Interviewer: The target is the anti-anti-sigma factor from Streptomyces sp. TLI_171: MLVGEEAVVSGHRLKASTRRVGPMVVCSFSGDVVQEAAAVAENVLDKALAEEPAVLGVDLSGVGLFTSTGLNVLIQVRKRAAATEIPLVLIAPSLGVRRVLELTETGFLFPAFDTAEQAVSGLDGLTGGRGAV

The starting antibody Fv, numbered sequentially along each chain, is: VH: DVQLQESGPSLVKPSQTLSLTCSVTGDSITKGSSSWIRKFPGNRLEYMGYVNSGGVILYNPSLKSRISITRDTSKNQYYLDLNSVTTEDTATYYCANRGGAYWGQGTLVTVSA VL: DIVLTQSPATLSVTPGNSVSLSCRASQSIFGFLHWYQQKSHESPRLLIKAADELESGIPSRFSGSGSGTDFTLSINSVETEDFGMYFCQQFASSGRTFGGGTKLEIK

Modelled complex:
């Protein structure tokens, strides 16, 4: 059963749910990842990481506003995941997410896939995913 | 203080199954990944596979048809079985935990008739 | 398989000098790379996580850098206990391949 969390920030809600896709755990976000939602986003990702999946997937297809705060959450969780040999990958990052990654020149940190299924099938070829920019 | 210790035979005949045990003290094997790595003569290292804290297994694709990694959380041990060994499987076998933070001392296994 | 090519194969250095060791991946591994040290008759020791994060308890004279395909391990002011083998290892694929190693030896 998927579990969702909500945060109300600046008149927006951030919803999250977590699911398993084979050896991957995927956290899906919908809404805005701004300063007030950062703790919710980070907590969801850290809980998923604690399950020690082979890959941690972050589905950002439903994300509207995405700021440097959202990027910092991704970077910090990526560092913690990599410390235990768990790659963090992006799934279907929205236009807003891609623009922030491009502007900050951080897209090279994140393999990106169009679907979770593609990320799973590319497990031995994570480099087959595009940089998130 | 976390310690890992490999145990098992030092000599195995070709075509047999190589079976090793990693005994872990000072921490639960359920708190991180448990992996097997081997070092061949000539200093070449090969990652063989792991089982994570949740029991998910990932094998090196080159070994997938003959490797099995299992664990017994009540004994705080995990195991390597490598089937159908040849002399090319002669190596020092290491167990490692928590993403390579802790390693056993290694055990040399020779495959010889 | 992702091939990691380490260079040089052997590096002779006088203690007190600084060195850089190279690891090159056959395709992008984004930053999913660890560095290990292995001294004679010892088990491997994790030095650097995820290209640039120093492992707890490792001296600050060690540092890592790089992303994509080109990675560097730097040792500022080499000490006598630093001599031994150095390996890079990628975790961008389930094969989790290692480089062939660089031997750091006293000049």
């Amino acid at each position: 059963m998927l579990v969702g969390e909500e945060a109300v920030v600046s008149g927006h809600r951030l919803k999250a749910s977590t699911r398993r896709v084979g050896p991957m755990v995927v956290c899906s976000f919908s809404g805005d990842v701004v300063q007030e939602a950062a703790a919710v986003a980070e907590n969801v990702l850290d809980k998923a990481l604690a399950e020690e999946p082979a890959v941690l997937g972050v589905d950002l297809s439903g994300v509207g506003l995405f700021t440097s705060t959202g990027l910092n959450v991704l970077i910090q969780v990526r560092k913690r995941a990599a410390a235990t040999e768990i790659p963090l990958v992006l799934i279907a990052p929205s236009l807003g997410v891609r623009r922030v990654l491009e502007l900050t020149e951080t897209g090279f940190l994140f393999p990106a896939f169009d679907t979770a299924e593609q990320a799973v099938s590319g497990l031995d070829g994570l480099t087959g995913g595009r940089g998130a920019v | 203080d976390v310690q890992l210790q490999e145990s098992g035979p030092s000599l195995v005949k070709p075509s047999q199954t190589l079976s090793l045990t990693c005994s872990v003290t000072g921490d639960s094997i359920t708190k991180g990944s448990s992996s097997w790595i081997r070092k061949f003569p000539g200093n070449r290292l090969e990652y063989m596979g792991y089982v994570n804290s949740g029991g998910v297994i990932l094998y090196n694709p080159s070994l997938k048809s003959r490797i099995s990694i299992t664990r017994d959380t009540s004994k705080n041990q995990y195991y390597l079985d490598l089937n159908s060994v040849t002399t090319e499987d002669t190596a020092t076998y290491y167990c490692a935990n928590r993403g390579g933070a802790y390693w056993g001392q290694g055990t040399l296994v020779t495959v010889s008739a | 398989d992702i091939v990691l090519t380490q260079s040089p194969a052997t590096l002779s250095v006088t203690p007190g000098n600084s060195v850089s060791l190279s690891c090159r991946a056959s395709q992008s591994i984004f930053g999913f790379l660890h560095w290990y040290q292995q001294k004679s008759h010892e088990s491997p020791r994790l030095l650097i996580k995820a290209a640039d994060e120093l492992e707890s308890g490792i001296p600050s004279r060690f540092s890592g850098s790089g992303s994509g395909t080109d990675f560097t391990l730097s040792i500022n002011s080499v000490e006598t206990e630093d001599f031994g083998m150095y390996f890079c290892q990628q975790f961008a694929s389930s094969g989790r391949t290692f480089g062939g190693g660089t031997k750091l030896e006293i000049k």

Designer: All structures and binding effects here are computed predictions, not experimental findings.

Interviewer: Heavy G99, in CDR-H3, grazes target E85. Would G99R tighten or loosen the grip?

Designer: Loosen it greatly, in the prediction. No reliable pose emerges, so the new contacts are unknown. Arginine might seem suited to a nearby glutamate, but perhaps it lacks room here.

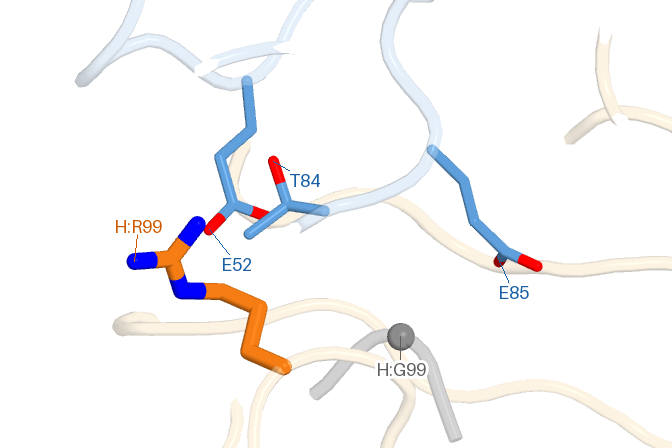
Heavy G99R overlaid on the earlier pose, with the old side chain gray, the new one orange and target E52, T84 and E85 blue. These views use one predicted model apiece and draw its polar contacts as dashes; the text follows the consensus of the predictions, so the two can differ.

Interviewer: Light F32, in CDR-L1, rests on target P87 and P111. Would you keep or drop a variant combining light F32Y with heavy G99E?

Designer: Keep it; predicted binding improves greatly, making it the current lead. Heavy E99 meets target T84 and E85. Light Y32 retains both prolines, adds target A82 and hydrogen-bonds to the L88 backbone. Its hydroxyl plausibly anchors the ring, but neither mutation can be credited alone.

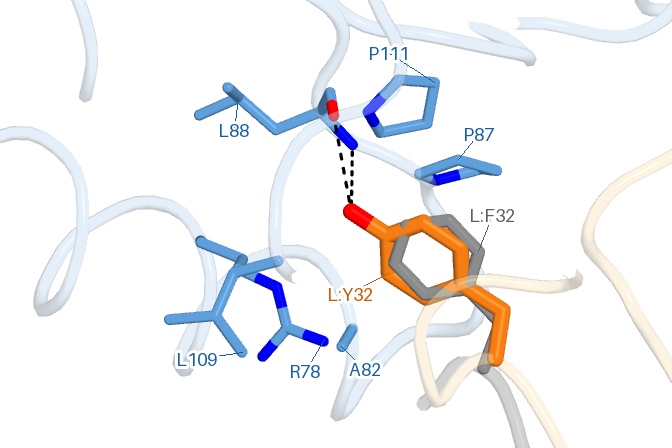
Light F32Y among target A82, P87, L88 and P111.

Interviewer: Light A92, in CDR-L3, just reaches target P87. Is A92L better, worse or the same as the current lead?

Designer: Better, by prediction, and it carries forward. Leucine reaches target L123, probably adding hydrophobic contact that alanine is too short to make. Elsewhere, heavy R98 gains contacts with target T84, E85 and I86.

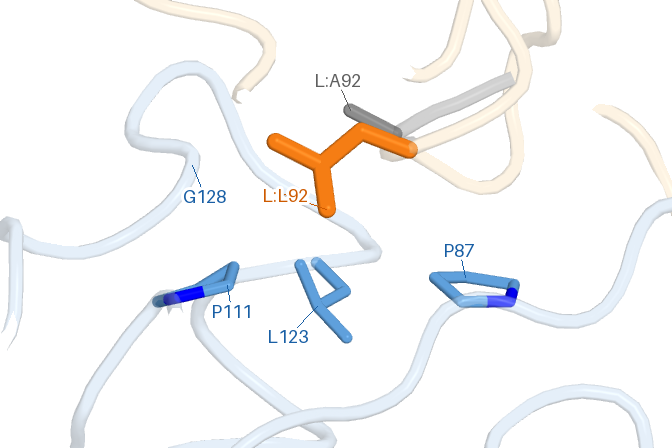
Light A92L near target P87, P111 and L123.

Interviewer: Light H34 hydrogen-bonds to target E85, and light L92 lies against target L123. Does H34V/L92F make the binder less effective?

Designer: Yes, far less effective in the model, with no dependable pose. Valine cannot supply that hydrogen bond, and phenylalanine may crowd the leucine's site. Either or both could be responsible.

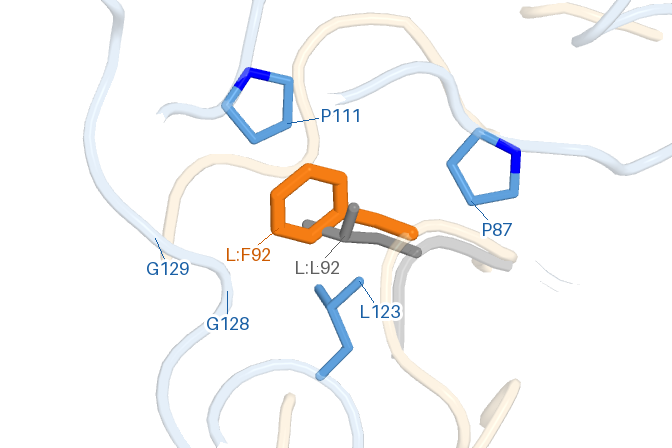
Light L92F overlaid on the earlier pose, near target P87, P111 and L123.

Interviewer: Light S94, in CDR-L3, hydrogen-bonds to target D124 and, backbone to backbone, to L123. How does S94T alter recognition?

Designer: Predicted recognition is about unchanged, so serine stays. Threonine keeps the backbone link and still touches target D124, but its side chain bonds to the L123 backbone instead, apparently an even trade.

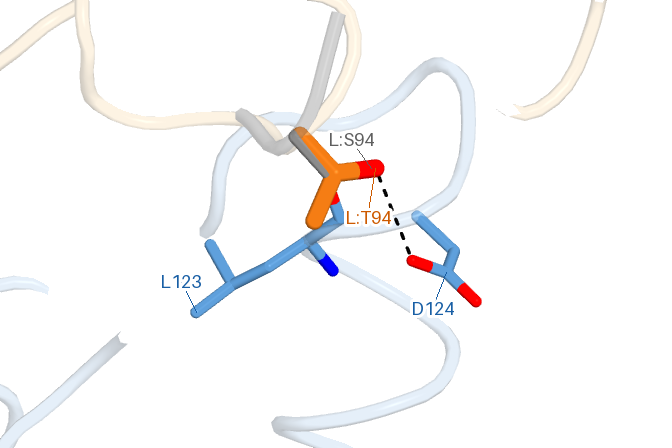
Light S94T beside target L123 and D124.

Interviewer: Light G31, in CDR-L1, brushes target R78. Would G31K tighten or loosen the grip?

Designer: Loosen it, the model suggests. Lysine leans on target F108, while light F30 loses its backbone hydrogen bond to target R78 and its contact with L109. A long, positive side chain near that arginine may displace the loop.

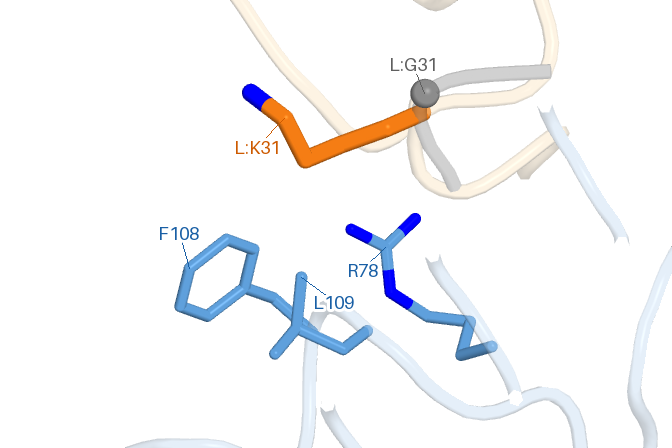
Light G31K near target R78, F108 and L109.

Interviewer: Besides that bond to target R78, light F30 nestles against target F108, L109, F110 and P111. Would you keep or drop F30W?

Designer: Drop it; predicted binding suffers badly. Tryptophan covers the same hydrophobic stretch, but the bond to target R78 disappears. The larger ring probably shifts the backbone.

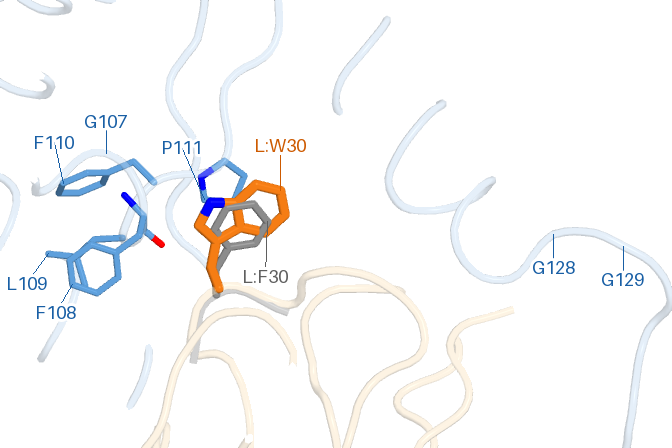
Light F30W against target F108, L109, F110 and P111.

Interviewer: On that same patch, is light F30M better, worse or the same as the current lead?

Designer: Far worse, as computed. Methionine retains only target P111. With tryptophan also losing, the site seems to favor phenylalanine's particular size and flat shape.

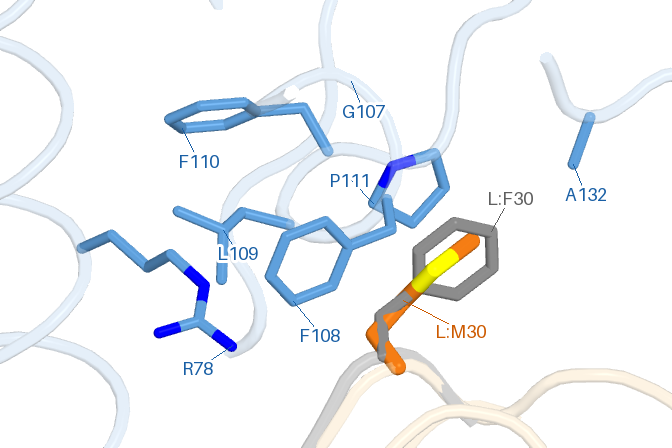
Light F30M near target R78, F108 and P111.

Interviewer: Heavy N52, in CDR-H2, hydrogen-bonds to the backbone of target E52. Light R96, in CDR-L3, holds target E85 by a salt bridge and a bond to its backbone. Does heavy N52H/light R96N make the binder less effective?

Designer: Yes, far less, by prediction, and no trustworthy pose remains. Asparagine is short and neutral, so losing the salt bridge is a plausible cause, though the histidine may also fit poorly.

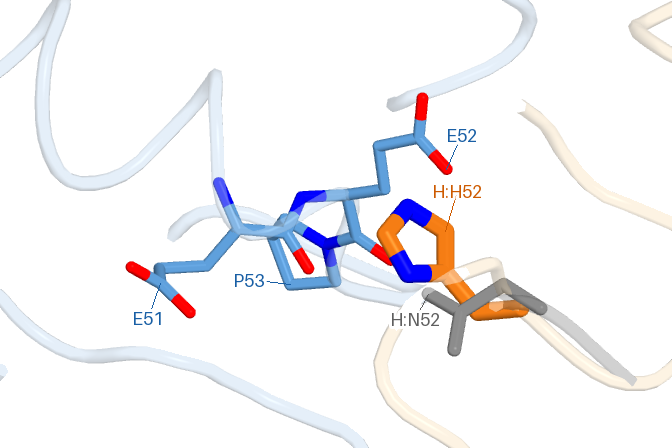
Heavy N52H overlaid on the earlier pose, beside target E51, E52 and P53.

Interviewer: Heavy E99 now sits against target T84. How does E99D alter recognition?

Designer: Modelled recognition hardly changes, and glutamate stays. Aspartate also touches target T84, so either acid seems to fit. Light H34 loses target E85, while heavy S33 and N52 gain hydrogen bonds that may compensate.

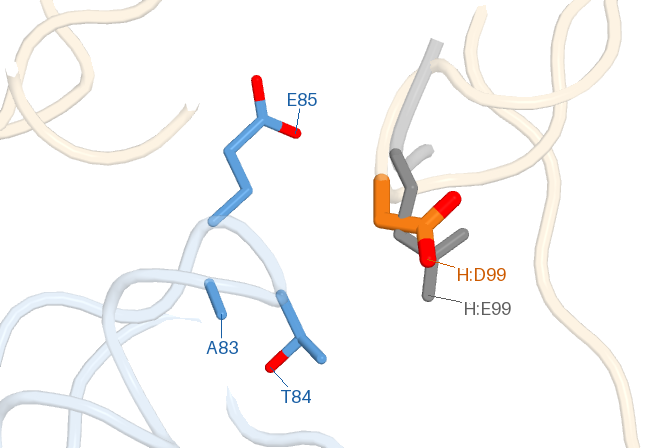
Heavy E99D beside target A83, T84 and E85.

Interviewer: Light Y32 touches target R78, A82, P87 and P111 and bonds to the L88 backbone. Would Y32W tighten or loosen the grip?

Designer: It is expected to loosen sharply. Tryptophan contacts target R78, A82, I86, P87 and L88, but gives up P111 and the hydrogen bond. Extra bulk apparently cannot replace a well-placed hydroxyl.

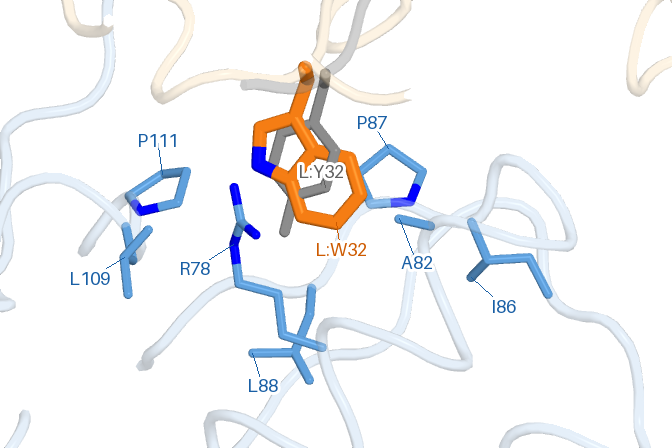
Light Y32W among target R78, A82, P87, L88 and P111.

Interviewer: Light S94G removes the hydroxyl that bonds to target D124. Would you keep or drop it?

Designer: Either way; predicted binding scarcely shifts, so the current lead stands. Glycine makes a backbone-to-backbone bond with target D124, suggesting the hydroxyl is dispensable.

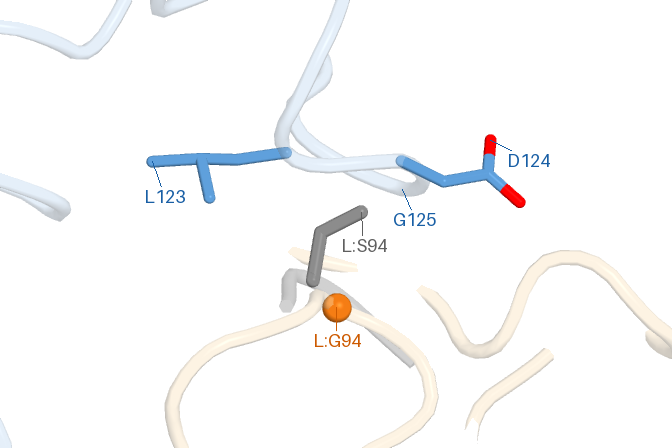
Light S94G beside target L123, D124 and G125.

Interviewer: Light F30 covers target F108 through P111, while light Y32 lies by target P87 and L88. Is F30M/Y32H better, worse or the same as the current lead?

Designer: Worse, in the model. The antibody adopts a different pose, with light M30 on target I75 and light H32 on target K79. Replacing both residues probably removes the fit that holds this loop in place.

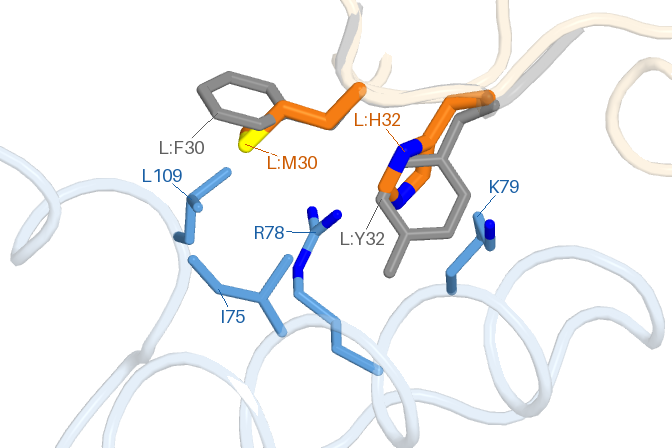
Light F30M/Y32H near target I75, R78 and K79, with the old binder overlaid on the new pose.

Interviewer: Light A50, in CDR-L2, skims target A82, and light L92 contacts target L123. Does A50E/L92G make the binder less effective?

Designer: Yes, predicted binding weakens, and the pose changes. Light E50 meets target K79 and A83, while the light G92 backbone bonds to target R78. Losing leucine's hydrophobic contact may hurt, but the two mutations cannot be separated here.

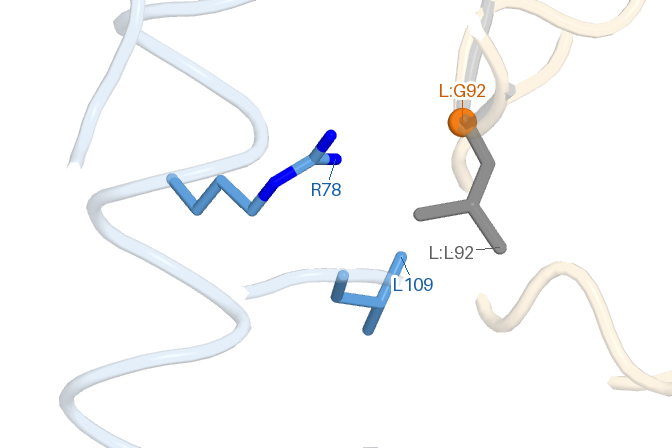
Light L92G near target R78 and L109, with the old binder overlaid on the new pose.

Interviewer: Light S94 still hydrogen-bonds to target L123 and D124. How does S94F alter recognition?

Designer: Predicted recognition improves, and this becomes the current lead. Phenylalanine keeps the backbone bond to target L123 and settles among P23, A54, V55, V120, L123 and D124. It likely fills a mostly hydrophobic hollow that serine, threonine and glycine leave empty.

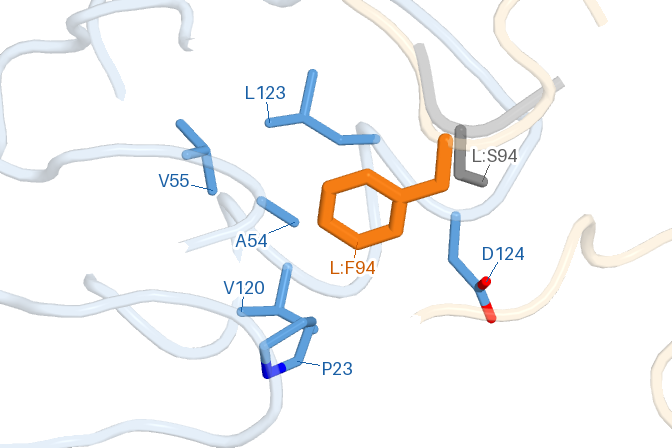
Light S94F among target P23, A54, V55, V120, L123 and D124.

Interviewer: Which design is best overall?

Designer: The one with heavy G99E and light F32Y/A92L/S94F. It has a confidently modelled interface and is predicted to bind far better than the start: VH: DVQLQESGPSLVKPSQTLSLTCSVTGDSITKGSSSWIRKFPGNRLEYMGYVNSGGVILYNPSLKSRISITRDTSKNQYYLDLNSVTTEDTATYYCANREGAYWGQGTLVTVSA VL: DIVLTQSPATLSVTPGNSVSLSCRASQSIFGYLHWYQQKSHESPRLLIKAADELESGIPSRFSGSGSGTDFTLSINSVETEDFGMYFCQQFLSFGRTFGGGTKLEIK

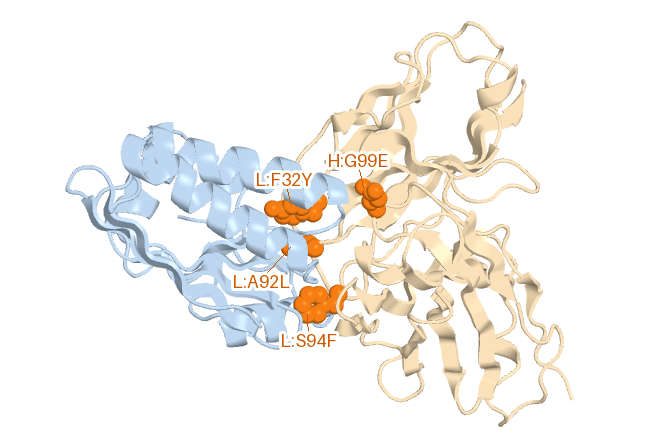
The final complex, with the target pale blue, the binder pale orange and side chains that differ from the start as orange spheres.

Interviewer: What does this target want from a binder?

Designer: The predictions favor closely fitted hydrophobic side chains on the light chain. Light F30 covers target F108 through P111, and light Y32 combines ring packing with a bond to the target L88 backbone. Light L92 reaches target L123, and light F94 occupies the hollow by target V55 and V120.

The heavy chain supplies much of the polar contact. Heavy S33, N52 and S53 hydrogen-bond to target E52, and heavy R98 forms the salt bridge with target E85 in the final model. Either acidic residue suits heavy 99.

The predictions argue against arginine at heavy 99, lysine at light 31, methionine at light 30 and tryptophan at light 30 or 32. Light H34V/L92F, light F30M/Y32H, light A50E/L92G and heavy N52H/light R96N are disfavored as pairs. Added bulk appears to pay where a small residue faces unused hydrophobic surface, and to cost where a ring already fits.